Q: The target is a YbjN domain-containing protein from Bacteroidales: MIFKGINQSTLRDLLDEAGIATKKDDDGDLMTVLSADDDFPYDMIAWFMVEDNWLTIITRSFDFKVKDPYTVANEYNRTHRAVSCIAEDDAVFFKLGFLLDEEVSTQYVIENCLRFGVGCSWHSFADIWKAQNS

The starting nanobody, numbered sequentially, is: QVQLQESGGGLVQPGGSLRLSCAASGRISKRQLRSWFRQAPGKEREFVAVAGQSDDGAFYADSVQGRFTVSRDDAKNTVYLQMNSLKPEDTAVYYCAIIHKDDSSLTIDYWGQGTQVTVSS

Computed backbone of the complex, before any changes:
Amino acid sequence: MIFKGINQSTLRDLLDEAGIATKKDDDGDLMTVLSADDDFPYDMIAWFMVEDNWLTIITRSFDFKVKDPYTVANEYNRTHRAVSCIAEDDAVFFKLGFLLDEEVSTQYVIENCLRFGVGCSWHSFADIWKAQNS
Amino acid sequence: QVQLQESGGGLVQPGGSLRLSCAASGRISKRQLRSWFRQAPGKEREFVAVAGQSDDGAFYADSVQGRFTVSRDDAKNTVYLQMNSLKPEDTAVYYCAIIHKDDSSLTIDYWGQGTQVTVSS
């Protein structure tokens, strides 16, 4: 399917089609949690935000402490194309942004924005954890 | 500026219940989320829950899912943590916190002083 412009209602429908169950936070943005596993032993929270046809995905793992997080973030950003790594205190979070103000396919947004954003963030947390703890 | 004060901690037997409160002295602004963390003796501080809108509820850490419930009274700037079916591993200092979330920042703006919960027979 093809659509033009993205808002909260459209985003919720796309997340449902992607199989990503969400709830609204206090601010009304959509959020989900990926549970710890053998590859990354902490939960990851993902927020999905829309404003002015921008889709923004932010992911954080509150329980994962990162050593030298500003150095880790800078090195990550030097070696990764799509996802930004941002250091805050003793942790990092990841951000992706997509301007969806023209006609796009639902399949593109589901696979290349929503599923990719969550999956790449999870693997990035796992990679940093493995480097820090291997 | 916001100051957070937790209350309602105490000693309880396994299987018991407690209700924690976190009162904020100051305005909670847009982009600020109310949350709960805890720190068990000898362990790092860990995430417990982030509050959601009243119709959707909150998100919880796996270890407390189904046992803990977050609610809020916006008129009183207060968030609550109802803790049921308490286990010894829930023994910790519980902190409320304010998360700032927008498209450029994801920080803990404020921490409460904490309230002790002890689950022991």
């Amino acid at each position: 399917m093809i659509f033009k412009g993205i808002n909260q209602s459209t985003l919720r429908d796309l997340l449902d089609e992607a199989g990503i169950a969400t709830k609204k936070d206090d601010d009304g943005d959509l959020m989900t949690v990926l549970s710890a596993d053998d590859d990354f032993p902490y939960d990851m929270i993902a927020w999905f935000m829309v404003e002015d046809n921008w889709l923004t995905i932010i992911t954080r793992s509150f329980d994962f402490k990162v050593k030298d997080p500003y150095t880790v973030a800078n090195e990550y950003n030097r070696t990764h194309r799509a996802v930004s790594c941002i250091a805050e205190d003793d942790a990092v979070f990841f951000k992706l942004g997509f301007l969806l103000d023209e006609e796009v396919s639902t399949q593109y947004v589901i696979e290349n924005c929503l599923r990719f954003g969550v999956g790449c963030s999870w693997h990035s947390f796992a990679d940093i954890w493995k480097a820090q703890n291997s | 500026q916001v100051q957070l004060q937790e209350s309602g901690g105490g000693l309880v037997q396994p299987g018991g219940s407690l209700r924690l409160s976190c009162a904020a002295s100051g305005r909670i602004s847009k982009r600020q989320l109310r949350s709960w963390f805890r720190q068990a003796p000898g362990k790092e501080r860990e995430f417990v829950a982030v509050a959601g809108q009243s119709d959707d509820g909150a998100f919880y850490a796996d270890s407390v899912q189904g046992r803990f419930t977050v609610s809020r009274d916006d008129a009183k700037n207060t968030v609550y943590l109802q803790m049921n079916s308490l286990k010894p591993e829930d023994t910790a200092v519980y902190y409320c916190a304010i998360i700032h979330k927008d498209d450029s920042s994801l920080t803990i703006d404020y921490w409460g002083q904490g309230t002790q919960v002890t689950v022991s027979s």

A: Every structure and binding outcome here comes from computation, and none from measurement.

Q: The first mutant carries S29F and R31F in CDR1. Ser29 has no steady contact, while Arg31 forms salt bridges with the target's Asp27 and Glu51. What happens?

A: It ranks level with the start, which remains the current lead. Phe29 finds no steady partner and Phe31 only grazes the target's Asp27, so those salt bridges appear dispensable.

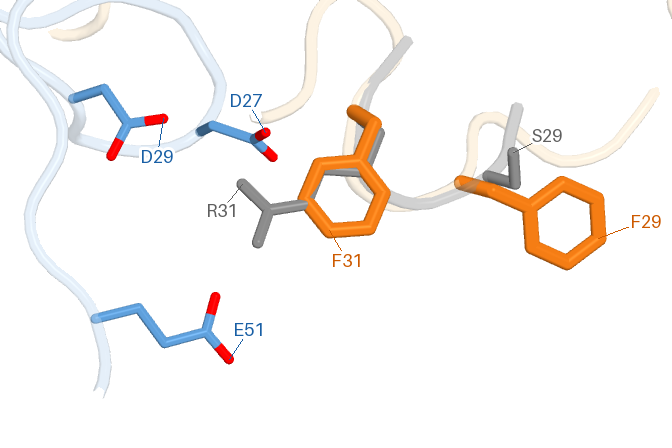
R31F and S29F near the target's Asp27, Asp29 and Glu51, with old side chains gray, new ones orange and target residues blue. Each close-up shows one of several predicted models, with close polar atoms joined by dashes; the text follows the consensus of the predictions, so the two can differ.

Q: What about F59Y in CDR2 with S105N in CDR3? Phe59 rests on the target's Lys23, Met31, Thr32 and Val33, and Ser105 brushes its Glu88 and Phe93.

A: That is a predicted loss. Tyr59 keeps only the target's Met31 and Val33, Asn105 makes little contact, and hydrogen bonds to the target's Lys24 and Lys95 disappear. Either mutation could be responsible.

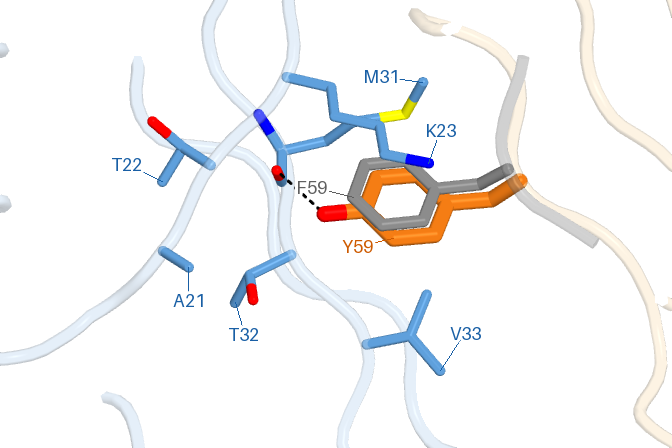
F59Y beside the target's Lys23, Met31, Thr32 and Val33.

Q: Next come R31K and, in CDR3, K101R. Arg31 pairs with the target's Asp27 and Glu51; Lys101 pairs with its Asp25 and Asp29 and lies against Trp47.

A: This mutant is predicted to bind more weakly. Lys31 pairs with the target's Asp29, and Arg101 keeps both salt bridges, but CDR2 loses hydrogen bonds and the binder's Ile108 leaves the target's Phe62. Preserving charge may not preserve fit.

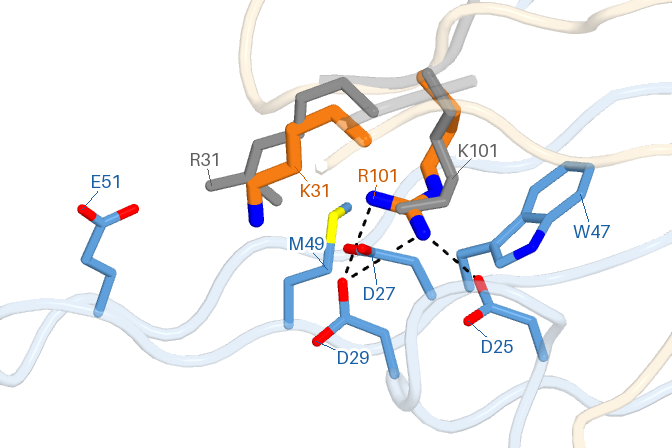
K101R and R31K among the target's Asp25, Asp27, Asp29, Trp47 and Glu51.

Q: And D102F with D103H in CDR3? Asp102 skims the target's Met49 and Ile58, and Asp103 makes a backbone hydrogen bond with its Lys95.

A: It ranks lower. Phe102 settles on the target's Met49, Thr56 and Ile58, but His103 lacks the hydrogen bond. The binder shifts and loses packing against the target's Phe62, Ile45 and Met31, which probably outweighs the new contacts.

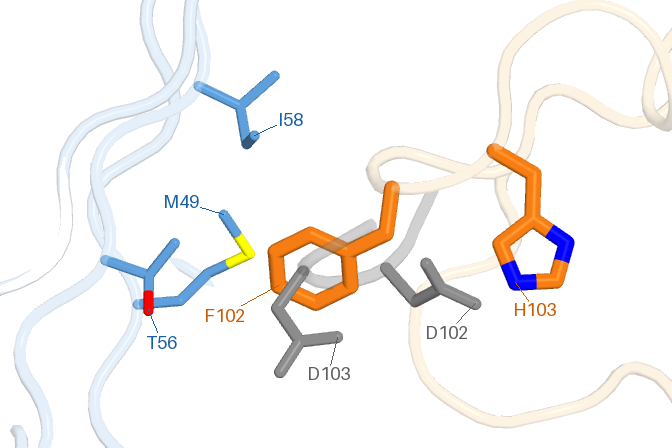
D102F and D103H near the target's Met49, Thr56 and Ile58.

Q: Ile108 in CDR3 sits against the target's Phe62. What does I108E do?

A: It brings a large predicted loss. Glu108 has no steady contact, and the binder's Phe47 also leaves that ring. A carboxylate is costly to take out of water, so it likely suits this hydrophobic spot poorly.

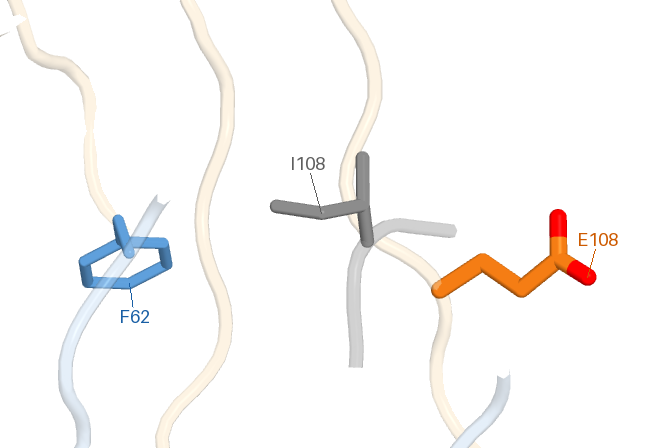
I108E beside the target's Phe62.

Q: Leu33 in CDR1 touches the target's Asp25, Asp26 and Trp47. How does L33V fare?

A: It is predicted to bind more tightly and becomes the current lead. Val33 gives up the target's Trp47, while the binder's Arg34 now packs against the target's Asp26 and Ala51 forms a backbone hydrogen bond with it. The shorter side chain may let this acidic loop seat better, although some contacts elsewhere are lost.

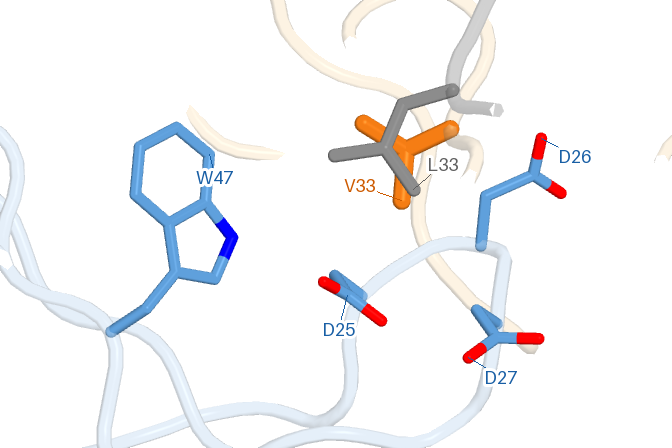
L33V with the target's Asp25, Asp26, Asp27 and Trp47.

Q: On that lead, what of A51R and F59E in CDR2? Ala51 touches the target's Asp26 and bonds to its backbone; Phe59 covers its Lys23, Met31, Thr32 and Val33.

A: The pair ranks far lower. Both new residues keep those partners, so their contacts do not explain it. Crowding at the target's Asp26 or a charge against its hydrophobic Met31 and Val33 could contribute.

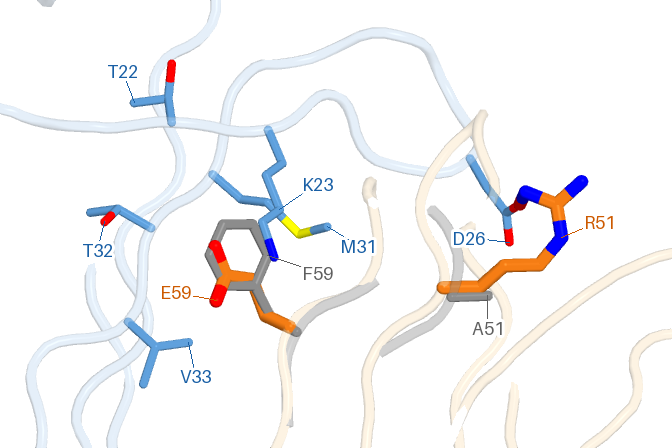
F59E and A51R with the target's Lys23, Asp26, Met31 and Val33.

Q: How about K30N in CDR1 with D102L? Lys30 now pairs with the target's Glu51, and Asp102 grazes its Ile58.

A: Predicted binding is about unchanged, so the current lead stays. Asn30 drops the salt bridge, and Leu102 reaches the target's Met49 and Thr56. The effects may be small or may cancel.

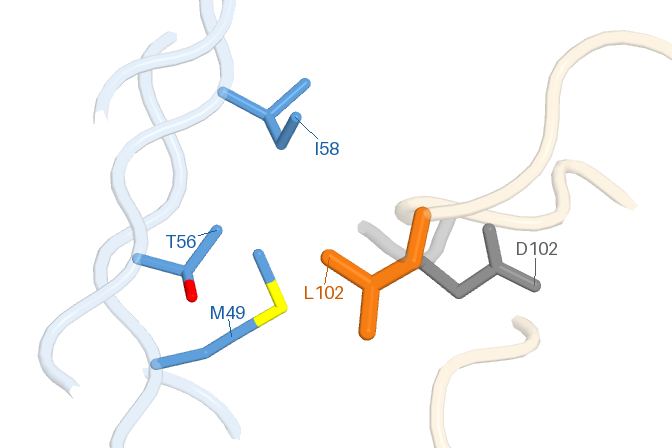
D102L near the target's Met49, Thr56 and Ile58.

Q: Then R34M in CDR1 with D55E in CDR2? Arg34 holds the target's Asp26 through packing, a salt bridge and a backbone hydrogen bond. Asp55 has no steady contact.

A: The mutant is predicted to bind much more weakly. Met34 retains only the backbone bond, and Glu55 still has no partner. Losing the positive charge beside the target's Asp26 is the likelier cause, though it is not isolated.

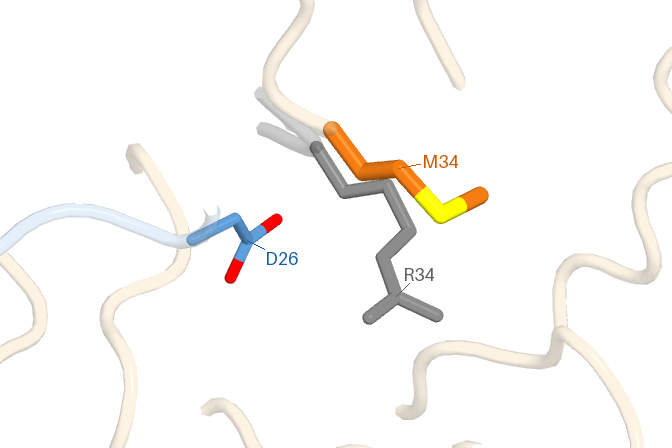
R34M beside the target's Asp26.

Q: What does F59Y do alone, with Phe59 still on the target's Lys23, Met31, Thr32 and Val33?

A: It ranks about the same and is not kept. Tyr59 holds the same partners, so the hydroxyl seems tolerated. That points to S105N or the combination for the earlier loss, although the lead has since changed.

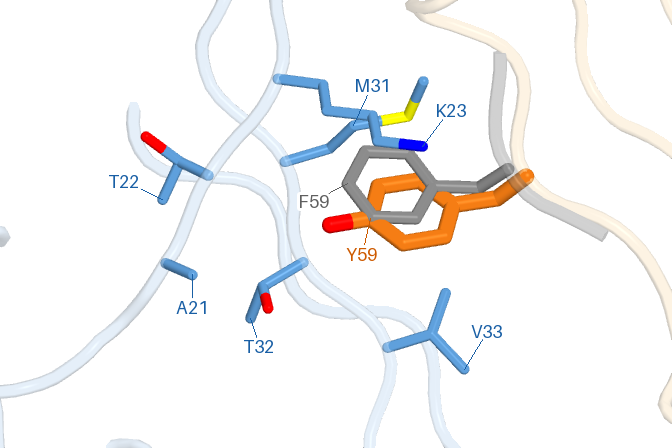
F59Y alone, with the target's Lys23, Met31, Thr32 and Val33.

Q: Consider R31G with L106V in CDR3. Arg31 now contacts the target's Asp27, Asp29, Met49 and Glu51. Leu106 lies on its Trp47, Ile58, Arg60 and Phe93.

A: This is a predicted gain and the new current lead. Gly31 keeps just a backbone hydrogen bond to the target's Asp27. Val106 retains its packing partners, adds the target's Phe62 and bonds through the backbone to its Glu88. Compact valine may fit this largely aromatic patch better, but neither mutation can take sole credit.

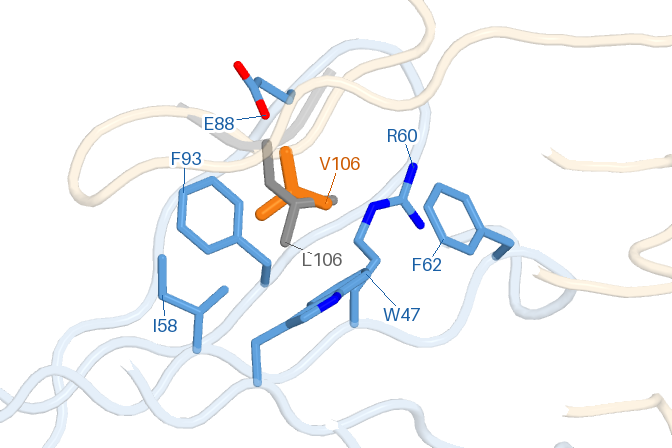
L106V among the target's Trp47, Ile58, Arg60, Phe62, Glu88 and Phe93.

Q: What about Q53K and G57S in CDR2? Gln53 bonds backbone to backbone with the target's Lys24 and Asp25 and touches its Gly28. Gly57 skims its Lys23 and Lys24.

A: There is no clear predicted change, and the current lead stands. Lys53 preserves the backbone bonds, which plausibly need no particular side chain. Ser57 adds a hydrogen bond to the target's Lys24, while others lapse elsewhere.

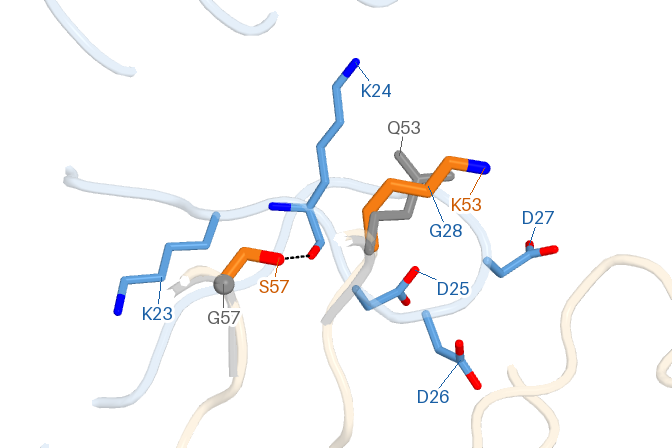
Q53K and G57S along the target's Lys23 to Gly28.

Q: And G57N alone, at that same light contact with the target's Lys23 and Lys24?

A: It also ranks level and is set aside. Asn57 leans on the target's Lys23, so there seems to be room for a small polar residue but little reward.

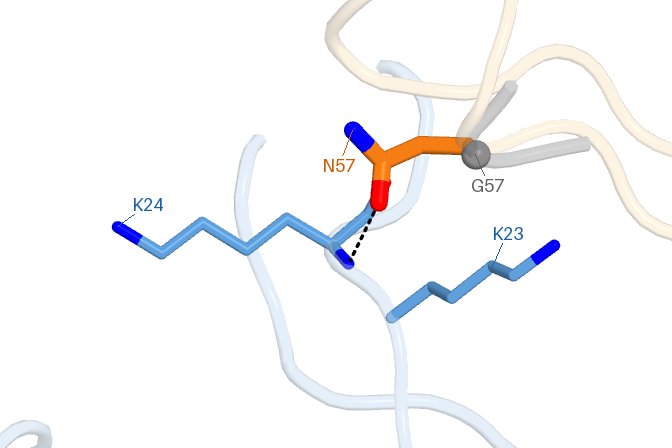
G57N near the target's Lys23 and Lys24.

Q: Next are G31Y and A51P. Gly31 has its backbone bond to the target's Asp27, and Ala51 its bond and packing with the target's Asp26.

A: The predicted loss is large. Tyr31 keeps its bond, but Pro51 loses its own, and the binder's Gln53 and Arg72 lose bonds to the same loop. Proline lacks a backbone NH and restricts the chain, making it the likelier cause, though G31Y may contribute.

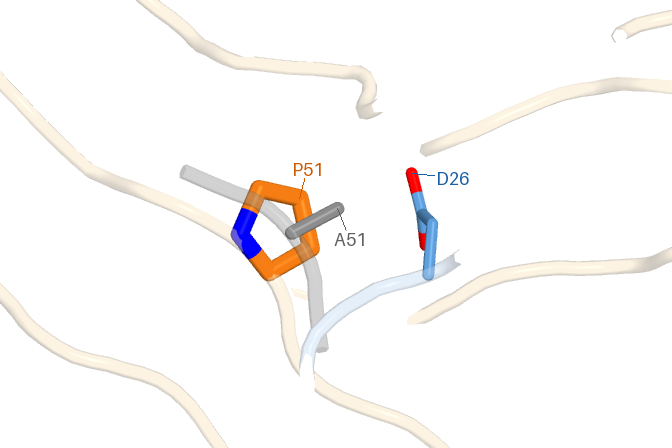
A51P beside the target's Asp26.

Q: Ser104 in CDR3 only brushes the target's Phe93. What comes of S104Y?

A: The ranking barely moves, so the current lead stays. Tyr104 passes lightly over the target's Ile58, Ile86, Phe93 and Lys95, apparently without finding a pocket.

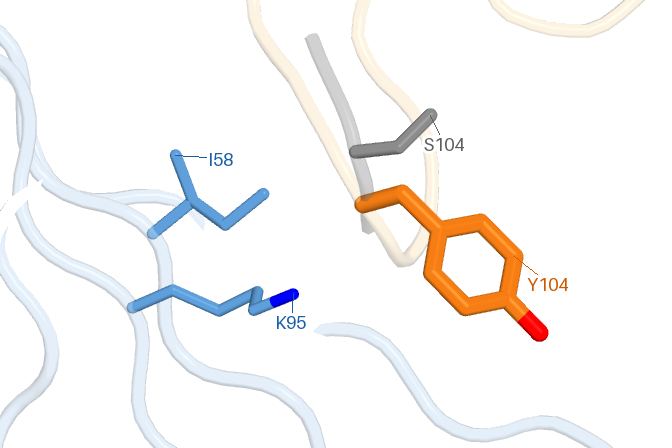
S104Y near the target's Ile58 and Lys95.

Q: How do D56I and F59S in CDR2 fare? Asp56 has a backbone hydrogen bond to the target's Lys23, and Phe59 spans its Lys23, Met31, Thr32 and Val33.

A: The mutant ranks higher and becomes the current lead. Ile56 makes little contact and Ser59 touches only the target's Met31, but the binder's Ala58 bonds to the target's Lys23, and framework Asp62 gains contacts with its Ser35 and Asp43. Removing the ring may let neighbours settle closer, though the two mutations cannot be separated.

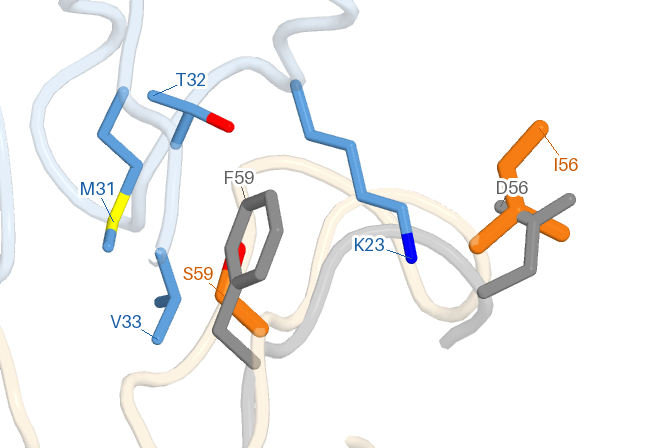
F59S and D56I with the target's Lys23, Met31, Thr32 and Val33.

Q: What about G57D with I99M in CDR3? Gly57 grazes the target's Lys23 and Lys24, and Ile99 rests on its Trp47 and Phe62.

A: Binding is predicted to be weaker. Both new residues keep the same partners, leaving the cause unclear. The binder's Val106 does leave the target's Phe62, so flexible methionine may disturb that cluster.

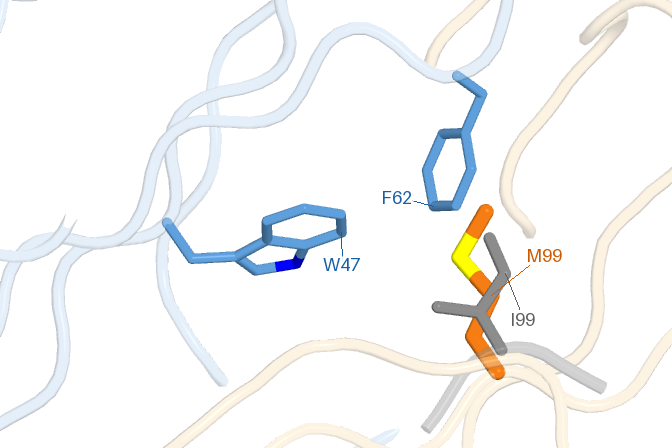
I99M with the target's Trp47 and Phe62.

Q: Which design comes out best?

A: The current lead, carrying R31G, L33V, D56I, F59S and L106V. It ranks far higher than the start and has a confidently predicted interface: QVQLQESGGGLVQPGGSLRLSCAASGRISKGQVRSWFRQAPGKEREFVAVAGQSDIGASYADSVQGRFTVSRDDAKNTVYLQMNSLKPEDTAVYYCAIIHKDDSSVTIDYWGQGTQVTVSS

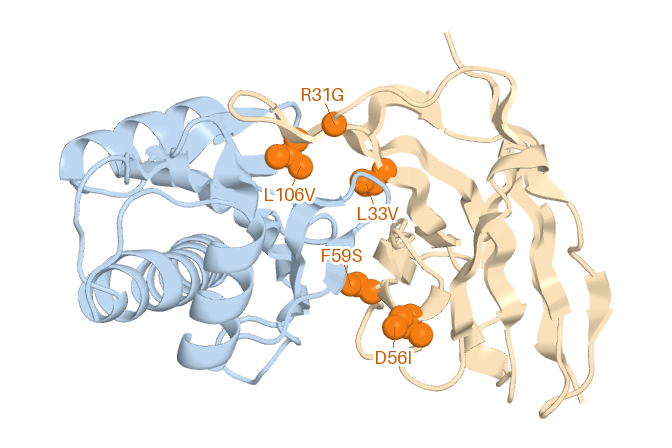
The final complex, with the target pale blue, the binder pale orange and side chains that differ from the start as orange spheres.

Q: What does this target want from a binder?

A: The predictions favor positive charge and backbone pairing along the target's acidic stretch from Asp25 to Asp29. The binder's Arg34, Arg72 and Lys101 supply the salt bridges, and Ala51 and Gln53 the backbone bonds. They also favor hydrophobic side chains on the target's Trp47, Phe62 and Phe93, provided by the binder's Phe37, Ile99, Val106 and Ile108.

Smaller residues do well at binder position 33 and, in paired mutations, at 31, 59 and 106, while the side chains tried at 29, 53 and 104 bring no evident benefit. The predictions argue against a negative charge at 108 and, from paired mutations only, against removing Arg34, putting arginine or proline at 51, or placing glutamate at 59.